The target was a Rieske domain-containing protein from Komagataeibacter. Its site consisted mostly of loops, with contributions from strands and a short helical segment.

Target sequence: MQSMKQVPSGSRALCTLEAAREAPQRVLCDGRALVVWMVEEDRPGVIDDRCPHGNARLSAGYVLYGRIVCPLHMWTFGPDGCAQAPGGRTEAAGPAPRAYECWVSGGQVWARV

Starting antibody Fv, heavy and light variable domains: VH: QVQLQESGPGLVKPSETLSLTCTVSGFPVDEQLWHWVRQAPGKGLEWLGVIIDGRYTEYNTPFTSRLTISVDTSKNQFSLKLSSVTAADTAVYYCARLFRGAFDHWGQGTLVTVSS VL: EIVLTQSPDFQSVTPKEKVTITCRASQSVWIGLHWYQQKPDQSPKLLIKYASTLESGIPSRFSGSGSGTDFTLTINSLEAEDAATYYCQQLFDASVTFGQGTKLEIK

Folding the sequences together gives this model.
Amino acid sequence: MQSMKQVPSGSRALCTLEAAREAPQRVLCDGRALVVWMVEEDRPGVIDDRCPHGNARLSAGYVLYGRIVCPLHMWTFGPDGCAQAPGGRTEAAGPAPRAYECWVSGGQVWARV
Amino acid sequence: QVQLQESGPGLVKPSETLSLTCTVSGFPVDEQLWHWVRQAPGKGLEWLGVIIDGRYTEYNTPFTSRLTISVDTSKNQFSLKLSSVTAADTAVYYCARLFRGAFDHWGQGTLVTVSS
Amino acid sequence: EIVLTQSPDFQSVTPKEKVTITCRASQSVWIGLHWYQQKPDQSPKLLIKYASTLESGIPSRFSGSGSGTDFTLTINSLEAEDAATYYCQQLFDASVTFGQGTKLEIK
Repeated sequence: MQSMKQVPSGSRALCTLEAAREAPQRVLCDGRALVVWMVEEDRPGVIDDRCPHGNARLSAGYVLYGRIVCPLHMWTFGPDGCAQAPGGRTEAAGPAPRAYECWVSGGQVWARV
Repeated sequence: QVQLQESGPGLVKPSETLSLTCTVSGFPVDEQLWHWVRQAPGKGLEWLGVIIDGRYTEYNTPFTSRLTISVDTSKNQFSLKLSSVTAADTAVYYCARLFRGAFDHWGQGTLVTVSS
Repeated sequence: EIVLTQSPDFQSVTPKEKVTITCRASQSVWIGLHWYQQKPDQSPKLLIKYASTLESGIPSRFSGSGSGTDFTLTINSLEAEDAATYYCQQLFDASVTFGQGTKLEIK
């Protein structure tokens, strides 16, 4: 029985699962700022850590229903980077932050950056 | 353990510039959202503005012509300058951080009196 | 600009009472409404964020509810240390406003 899964090429460990469950995490990876949060118990989200509607960092925001909420503008973003307007409207909100393939392994949140 | 502390003169003459500094410890000032809020004696809280990631500013509309917020990353401080003050600018001035959706850390506040 | 109107402005209360404070927004803020406690000569302290989420370290006798324009802060079984002024606050589209405050005094 293997204690570790095979790690895909180009994979980076970003933060612990415990940290991501407690609050959004800002991680610098190769000069990129990323935000890591939990969409569901064992499903992470990883996107660029910048609200495209302003200059706020999404990592300073809050998580509601698996979506990250911009602390300054109240726009929400899913793990695919898609924005949703305040009040739950799904109108297009402008350019989406880039989303990254991510997963949980060995108590860590990993992504292909 | 983020901590904020206001400093600056407690007395400013009318028509001069009110200048305050907030010293941040426990977190880099060139990240996140750092705000100024004031409270006139016996009155409620009034938001003045924010500096975002040490670069971008947003000001409450009545103050856009008089207010400048800036950072000094070498001292881990952000500052407020409010020009052309009058007695109406007499207040306790707070610095605060917006994080995780709300103002989670506040300085202790400093009273600035505008008087001849 | 979104105006927040609190009610009442002032209330004299007895320990162990249940206290409710309301905040009405001039237009919908969804659940982007937060509550602060300010004791005399102290800075504000965050109690509740996003209408109903209790901040870490705040006693469970505090609770919040509401969405859209109508919000309520409730203190179950008031304690003497709860004498303070309470403020609601919203942030929408980079505009921050506070309610005028509700002062609670203990008899």

Numbering ran sequentially along each chain, without an antibody numbering scheme. Every structure, and every gain, loss or tie in binding, was computed rather than measured. Each candidate was compared with the baseline, the best design up to that point.

## Light 30

With light Trp30Met, the binder was predicted to be a looser partner for the target. The replacement exchanged a broad aromatic ring in CDR-L1 for a flexible chain. Neither version could be placed reliably on the target, so no contact explained the decline. The starting design remained the baseline.

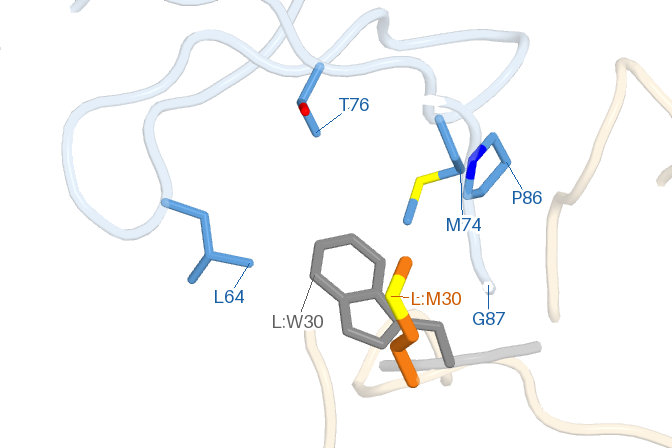
Light Trp30Met is shown with target Leu64, Met74, Thr76 and Pro86, the old side chain in gray, the new in orange and the target's residues in blue. In every panel, a dashed line is a polar contact in that particular model; some don't hold up in repeat predictions, and the text doesn't count them.

## Heavy 99 and light 53

By the model's reckoning, heavy Phe99Asp + light Thr53Tyr bound more weakly than the baseline. CDR-H3 traded a ring for a charge while CDR-L2 gained a ring. The binding geometry stayed uncertain, and neither replacement could be blamed alone.

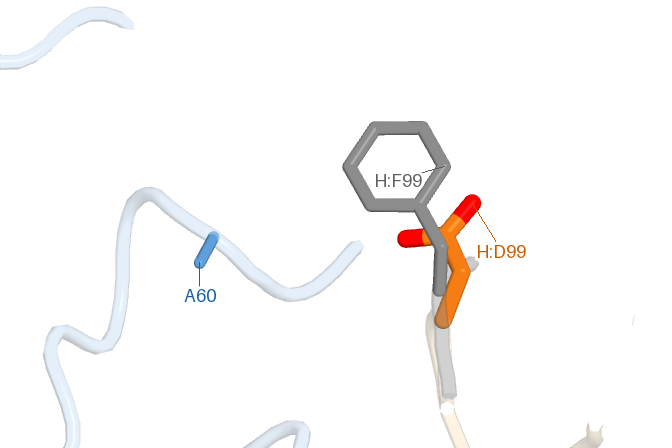
Heavy Phe99Asp appears with target Ala60, the old binder laid onto the new pose.

## Light 32 and 94

Predicted affinity after light Gly32Trp + light Ala94Ile was reduced. Both replacements enlarged small residues, in CDR-L1 and CDR-L3 respectively. Crowding was a possible cause, but no dependable structure showed it.

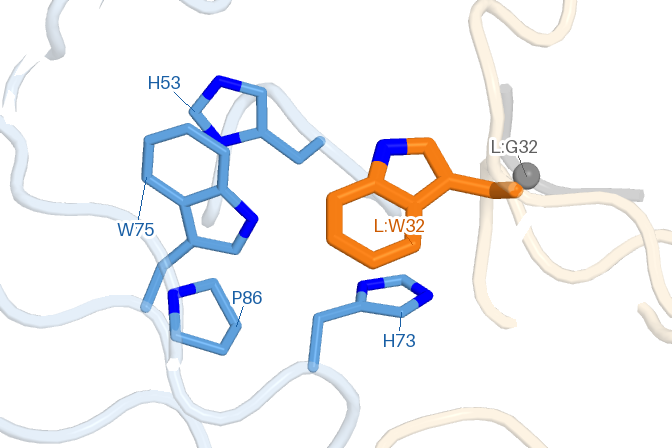
Light Gly32Trp appears with target His53, His73, Trp75 and Pro86, the old binder laid onto the new pose.

## Heavy 33 and 56

Introducing heavy Leu33Pro + heavy Tyr56Asp loosened the modelled association. Proline restricted the CDR-H1 backbone, and aspartate replaced an aromatic side chain in CDR-H2. There were no trustworthy contacts to interpret.

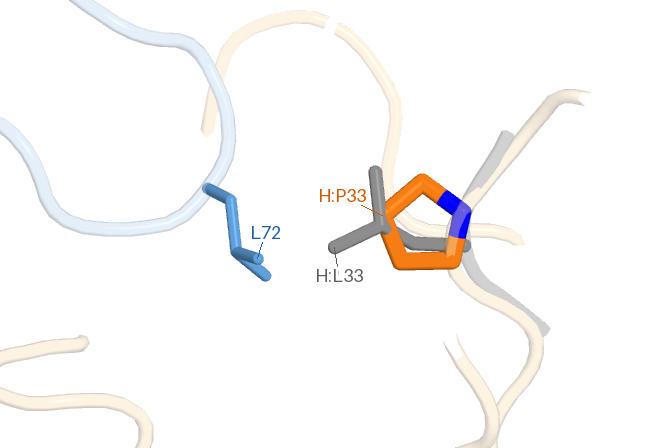
Heavy Leu33Pro appears with target Leu72, the old binder laid onto the new pose.

## Heavy 53

The model judged heavy Asp53Thr a weaker binder than the baseline. Threonine removed a negative charge from CDR-H2, but the uncertain structures revealed no partner for either side chain.

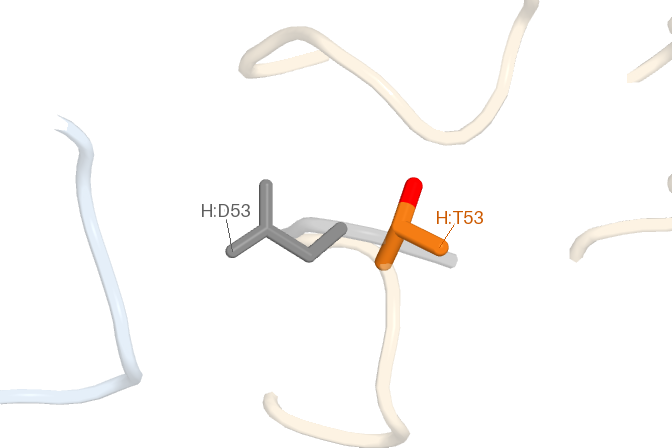
Heavy Asp53Thr appears with the old binder laid onto the new pose and no target residue close enough to draw.

## Light 91

After light Leu91Tyr, computed affinity fell. A larger, more polar side chain apparently suited this CDR-L3 position less well, although neither complex was defined clearly enough to say why. The baseline was still the starting design.

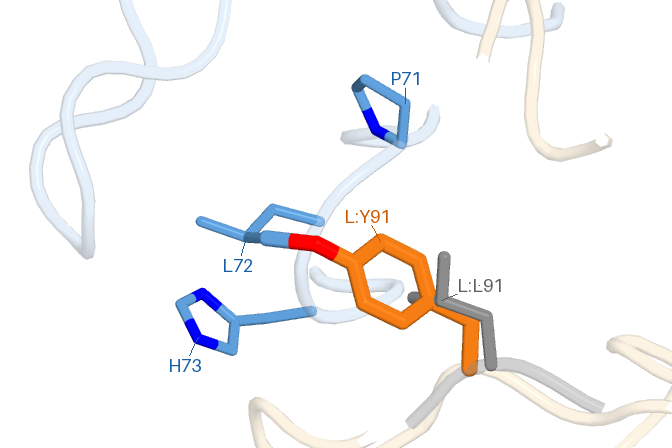
Light Leu91Tyr is shown with target Pro71, Leu72 and His73.

## Heavy 56 and light 92

With heavy Tyr56Asp + light Phe92Val, the target was expected to find the binder a tighter partner. A credible complex emerged: heavy Asp56 in CDR-H2 hydrogen-bonded to target Asn55, and light Val92 in CDR-L3 rested against target Pro86.

Smaller side chains may have let the loops settle, pairing a carboxylate with an amide and valine with a nonpolar ring. Credit could not be divided, and the same aspartate had lost when paired with heavy Leu33Pro. Both replacements entered the baseline.

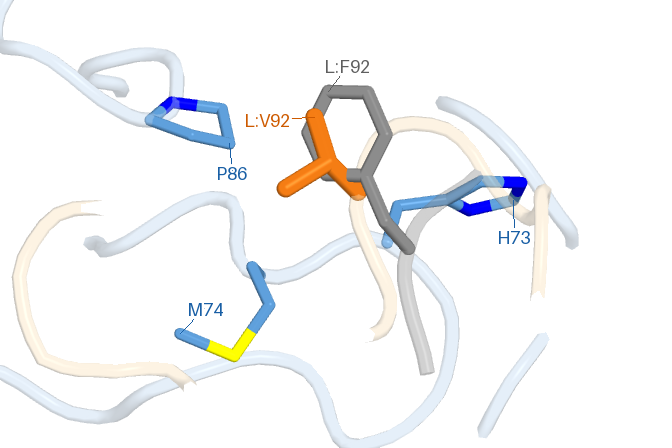
Light Phe92Val is shown with target His73, Met74 and Pro86.

## Heavy 56 and light 31

By the model's estimate, heavy Asp56Asn + light Ile31Val bound about as well as the baseline. Heavy 56 lost its hydrogen bond to target Asn55, and the shortened CDR-L1 side chain only grazed target Leu64 and Tyr65. New packing of light Leu91 and Val92 against target Met74 may have compensated. The pair was not retained.

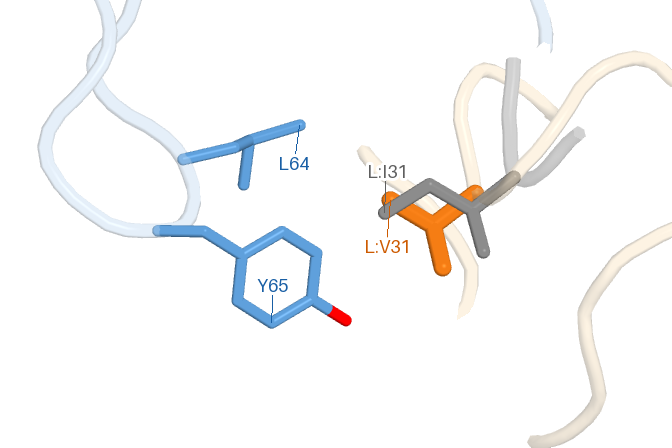
Light Ile31Val is shown with target Leu64 and Tyr65.

## Heavy 58 and 99

Expected affinity after heavy Glu58Phe + heavy Phe99Leu was lower. In the baseline, heavy Glu58 in CDR-H2 hydrogen-bonded to target His73, and heavy Phe99 lay against target Ala60. The candidate had no reliable placement. Phenylalanine could not supply that hydrogen bond and leucine offered less surface, so either might have contributed.

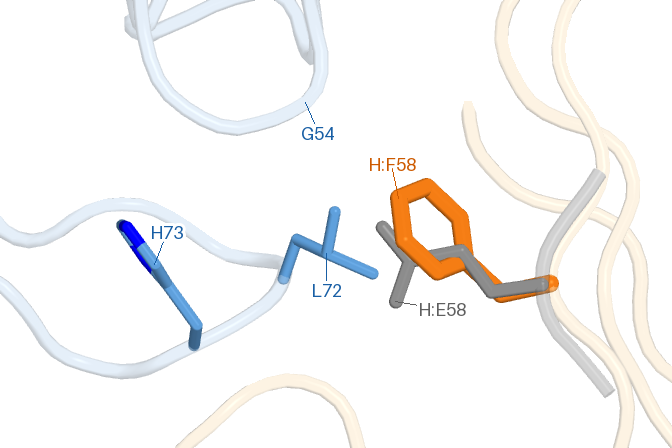
Heavy Glu58Phe is shown with target Gly54, Leu72 and His73.

## Heavy 52 and 100

Building in heavy Ile52Ser + heavy Arg100Phe gave a far looser predicted partner. Heavy Ile52 in CDR-H2 had packed against target Leu72, while heavy Arg100 in CDR-H3 had hydrogen-bonded to the backbone of target Ala60 and Gly61. The candidate's geometry was uncertain. Making a nonpolar contact polar, and a polar one nonpolar, plausibly spoiled the match.

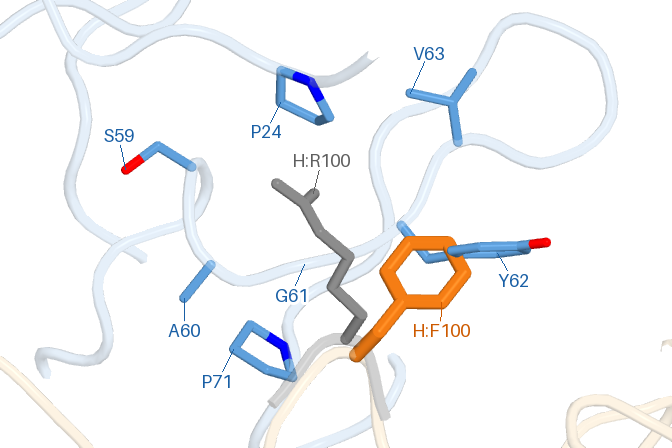
Heavy Arg100Phe, laid onto the earlier pose, appears with target residues including Ser59, Ala60, Gly61 and Tyr62.

## Light 50

The model rated light Tyr50His a stronger binder than the baseline. Tyrosine in CDR-L2 had contacted target Tyr62, Leu64 and Met74, whereas histidine kept only Tyr62. Elsewhere, light Ala94 gained a backbone-to-backbone hydrogen bond with target Leu72.

Against that, heavy Glu31 lost its packing and salt bridge with target Arg57, heavy Glu58 lost its bond to target His73, and heavy Arg55 approached the like-charged target Arg57. The smaller ring may have allowed better backbone pairing, but these mixed changes did not clearly explain the gain. Histidine was carried forward.

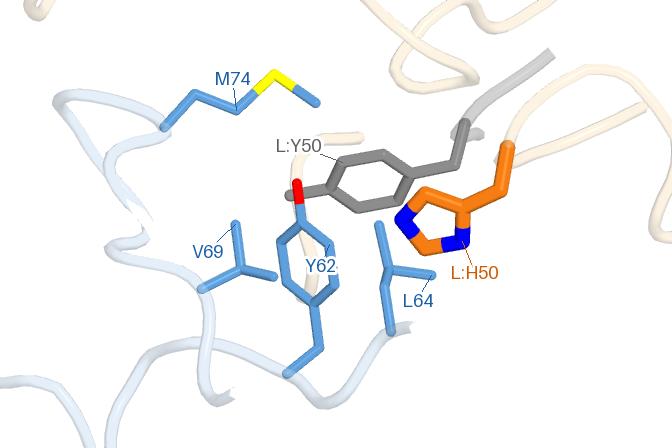
Light Tyr50His is shown with target Tyr62, Leu64, Val69 and Met74.

## Heavy 33 and light 32

Computed affinity after heavy Leu33Ile + light Gly32Asp dropped sharply. Heavy Leu33 had sat against target Pro71 and Leu72, and light Gly32 had just brushed target Met74. No convincing complex remained. Altered branching, or a charge beside methionine, could have disturbed this nonpolar patch.

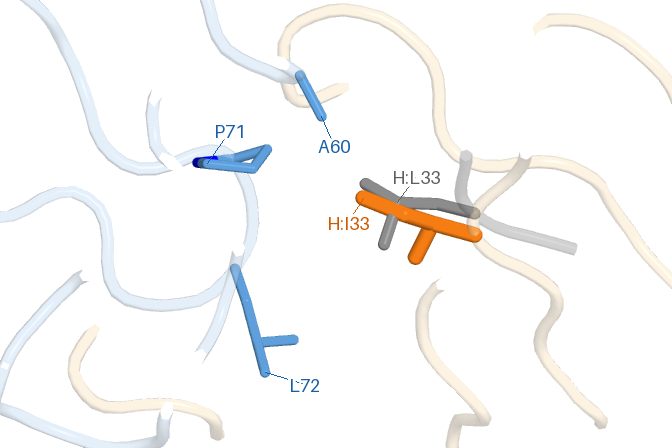
Heavy Leu33Ile is shown with target Ala60, Pro71 and Leu72.

## Heavy 100

With heavy Arg100Glu, the binder was predicted to hold the target about as tightly as before. Both side chains leaned on target Tyr62, although heavy Asp56 lost its hydrogen bond to target Asn55. The tie suggested that the sign of this charge mattered little here. The baseline kept arginine.

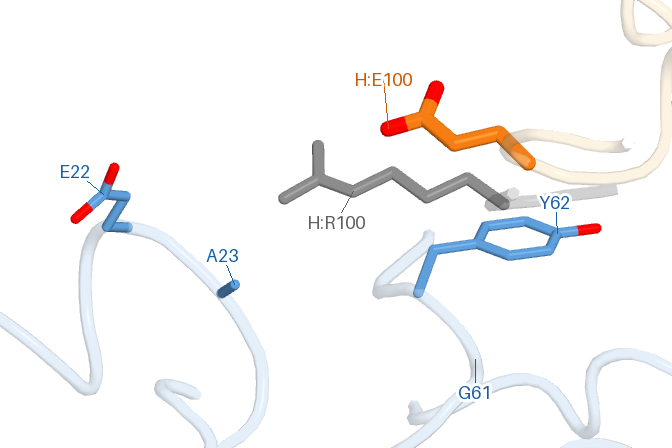
Heavy Arg100Glu is shown with target Glu22, Ala23, Gly61 and Tyr62.

## Light 28

As modelled, light Ser28Lys was a weaker binder than the baseline. Serine in CDR-L1 had skimmed target Pro86 and Gly87, while lysine found no stable partner.

Heavy Leu33 lost its packing with target Leu72, as did heavy Arg100 with target Tyr62. Yet heavy Glu31 regained its salt bridge to target Arg57, heavy Arg55 left that arginine's vicinity, and heavy Ile52 reached target Ala56. These opposing shifts offered no simple explanation, and serine stayed.

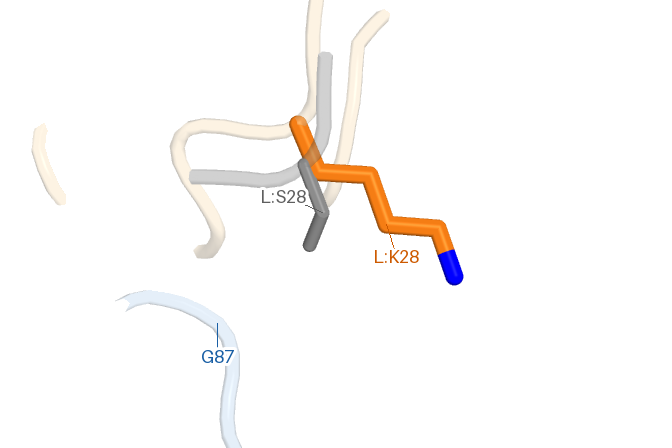
Light Ser28Lys is shown with target Gly87.

## Heavy 55 and 101

Predicted affinity after heavy Arg55Ser + heavy Gly101Val was greatly reduced. Serine in CDR-H2 removed the positive charge near target Arg57 but made no lasting contact. In CDR-H3, glycine had scarcely reached target Tyr62, whereas valine pressed against target Pro71 and Met74.

Both changes looked helpful, so the contacts did not account for the loss. The loop may have needed glycine's small size or backbone freedom, but that was not tested alone.

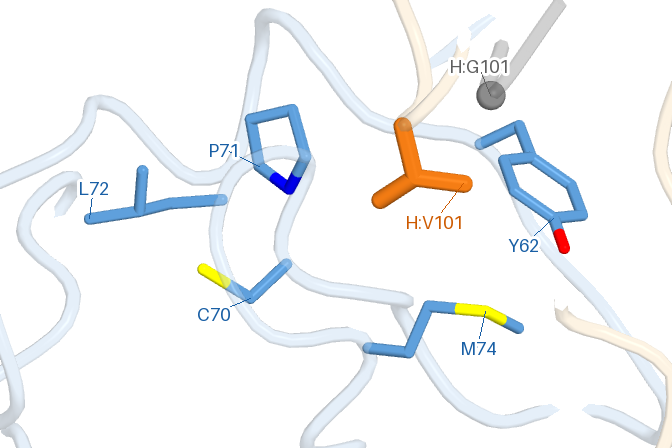
Heavy Gly101Val is shown with target Tyr62, Cys70, Pro71, Leu72 and Met74.

## Heavy 98

Engineering in heavy Leu98Asn made the binder a far tighter partner in the prediction. Leucine in CDR-H3 had made only glancing contact with target Pro71, while asparagine hydrogen-bonded to its backbone. Since proline lacks a backbone NH, the amide presumably donated to its carbonyl, which leucine could not do.

Heavy Val50 and Ile52 gained packing against target Leu72 and Ala56 respectively, and heavy Glu58 recovered its bond to target His73. Heavy Arg55 no longer lay near target Arg57, and heavy Arg100 left target Tyr62. One polar contact seemed to reseat the heavy loops. Asparagine joined the baseline.

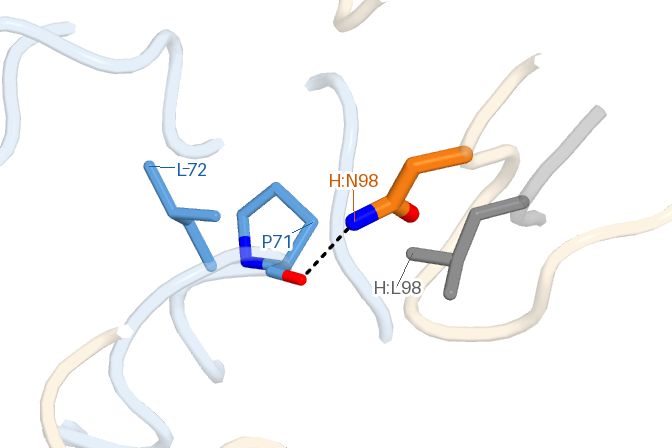
Heavy Leu98Asn is shown with target Pro71 and Leu72.

## Light 28 and 91

By the model's reckoning, light Ser28Arg + light Leu91Tyr bound far more weakly than the baseline. Light Ser28 had grazed target Pro86, and light Leu91 had packed against target Leu72. The candidate could not be positioned reliably. Both replacements echoed earlier losses, a long positive side chain at light 28 and tyrosine at light 91, so both remained suspects.

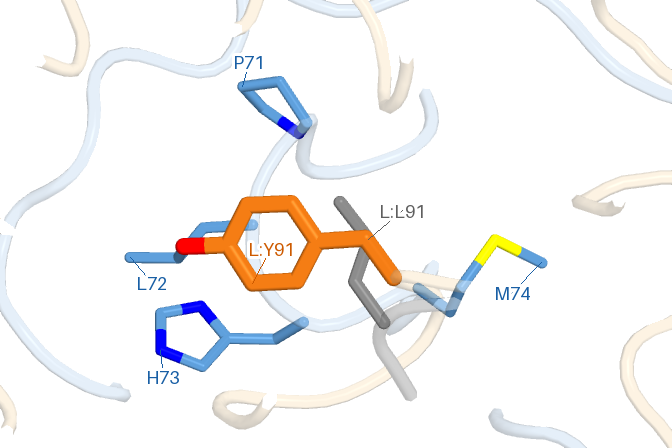
Light Leu91Tyr, laid onto the earlier pose, appears with target Pro71, Leu72, His73 and Met74.

## The design and its interface

The best design carried heavy Tyr56Asp + heavy Leu98Asn + light Tyr50His + light Phe92Val. It had a confidently modelled interface and was predicted to bind far better than the start.

Final sequence: VH: QVQLQESGPGLVKPSETLSLTCTVSGFPVDEQLWHWVRQAPGKGLEWLGVIIDGRDTEYNTPFTSRLTISVDTSKNQFSLKLSSVTAADTAVYYCARNFRGAFDHWGQGTLVTVSS VL: EIVLTQSPDFQSVTPKEKVTITCRASQSVWIGLHWYQQKPDQSPKLLIKHASTLESGIPSRFSGSGSGTDFTLTINSLEAEDAATYYCQQLVDASVTFGQGTKLEIK

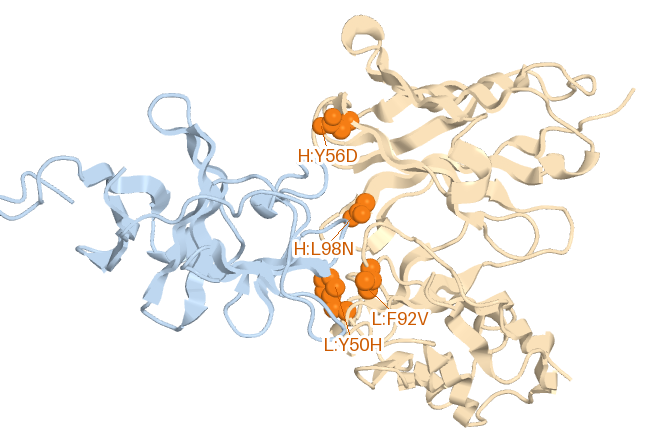
The whole final complex shows the target in pale blue and the binder in pale orange, with side chains that differ from the start as orange spheres.

The predictions favored aliphatic side chains around target Leu72, supplied by heavy Leu33, Val50 and Ile52 and light Leu91 and Ala94. They also favored a broad ring at light Trp30, which spanned target Leu64, Met74, Thr76 and Gln84 through Pro86, supported by light Ile31 and Val92. Beside target Tyr62, the smaller ring of light His50 was preferred to tyrosine.

The favored polar contacts often involved the target's backbone. Heavy Asn98 offered an amide to target Pro71, light Asp93 and Ala94 paired their backbones with target His73 and Leu72, and heavy Arg100 bonded along target Ser59 to Gly61, although glutamate had been tolerated there earlier. Acidic side chains completed the interface: heavy Asp53, Asp56 and Glu58 met target Arg57, Asn55 and His73 respectively, and light Asp93 met target Trp75 and Arg89.

The predictions disfavored lysine at light 28, methionine at light 30, tyrosine at light 91 and threonine at heavy 53. Less certainly, because the evidence came from paired replacements, they favored keeping glycine at light 32 and heavy 101.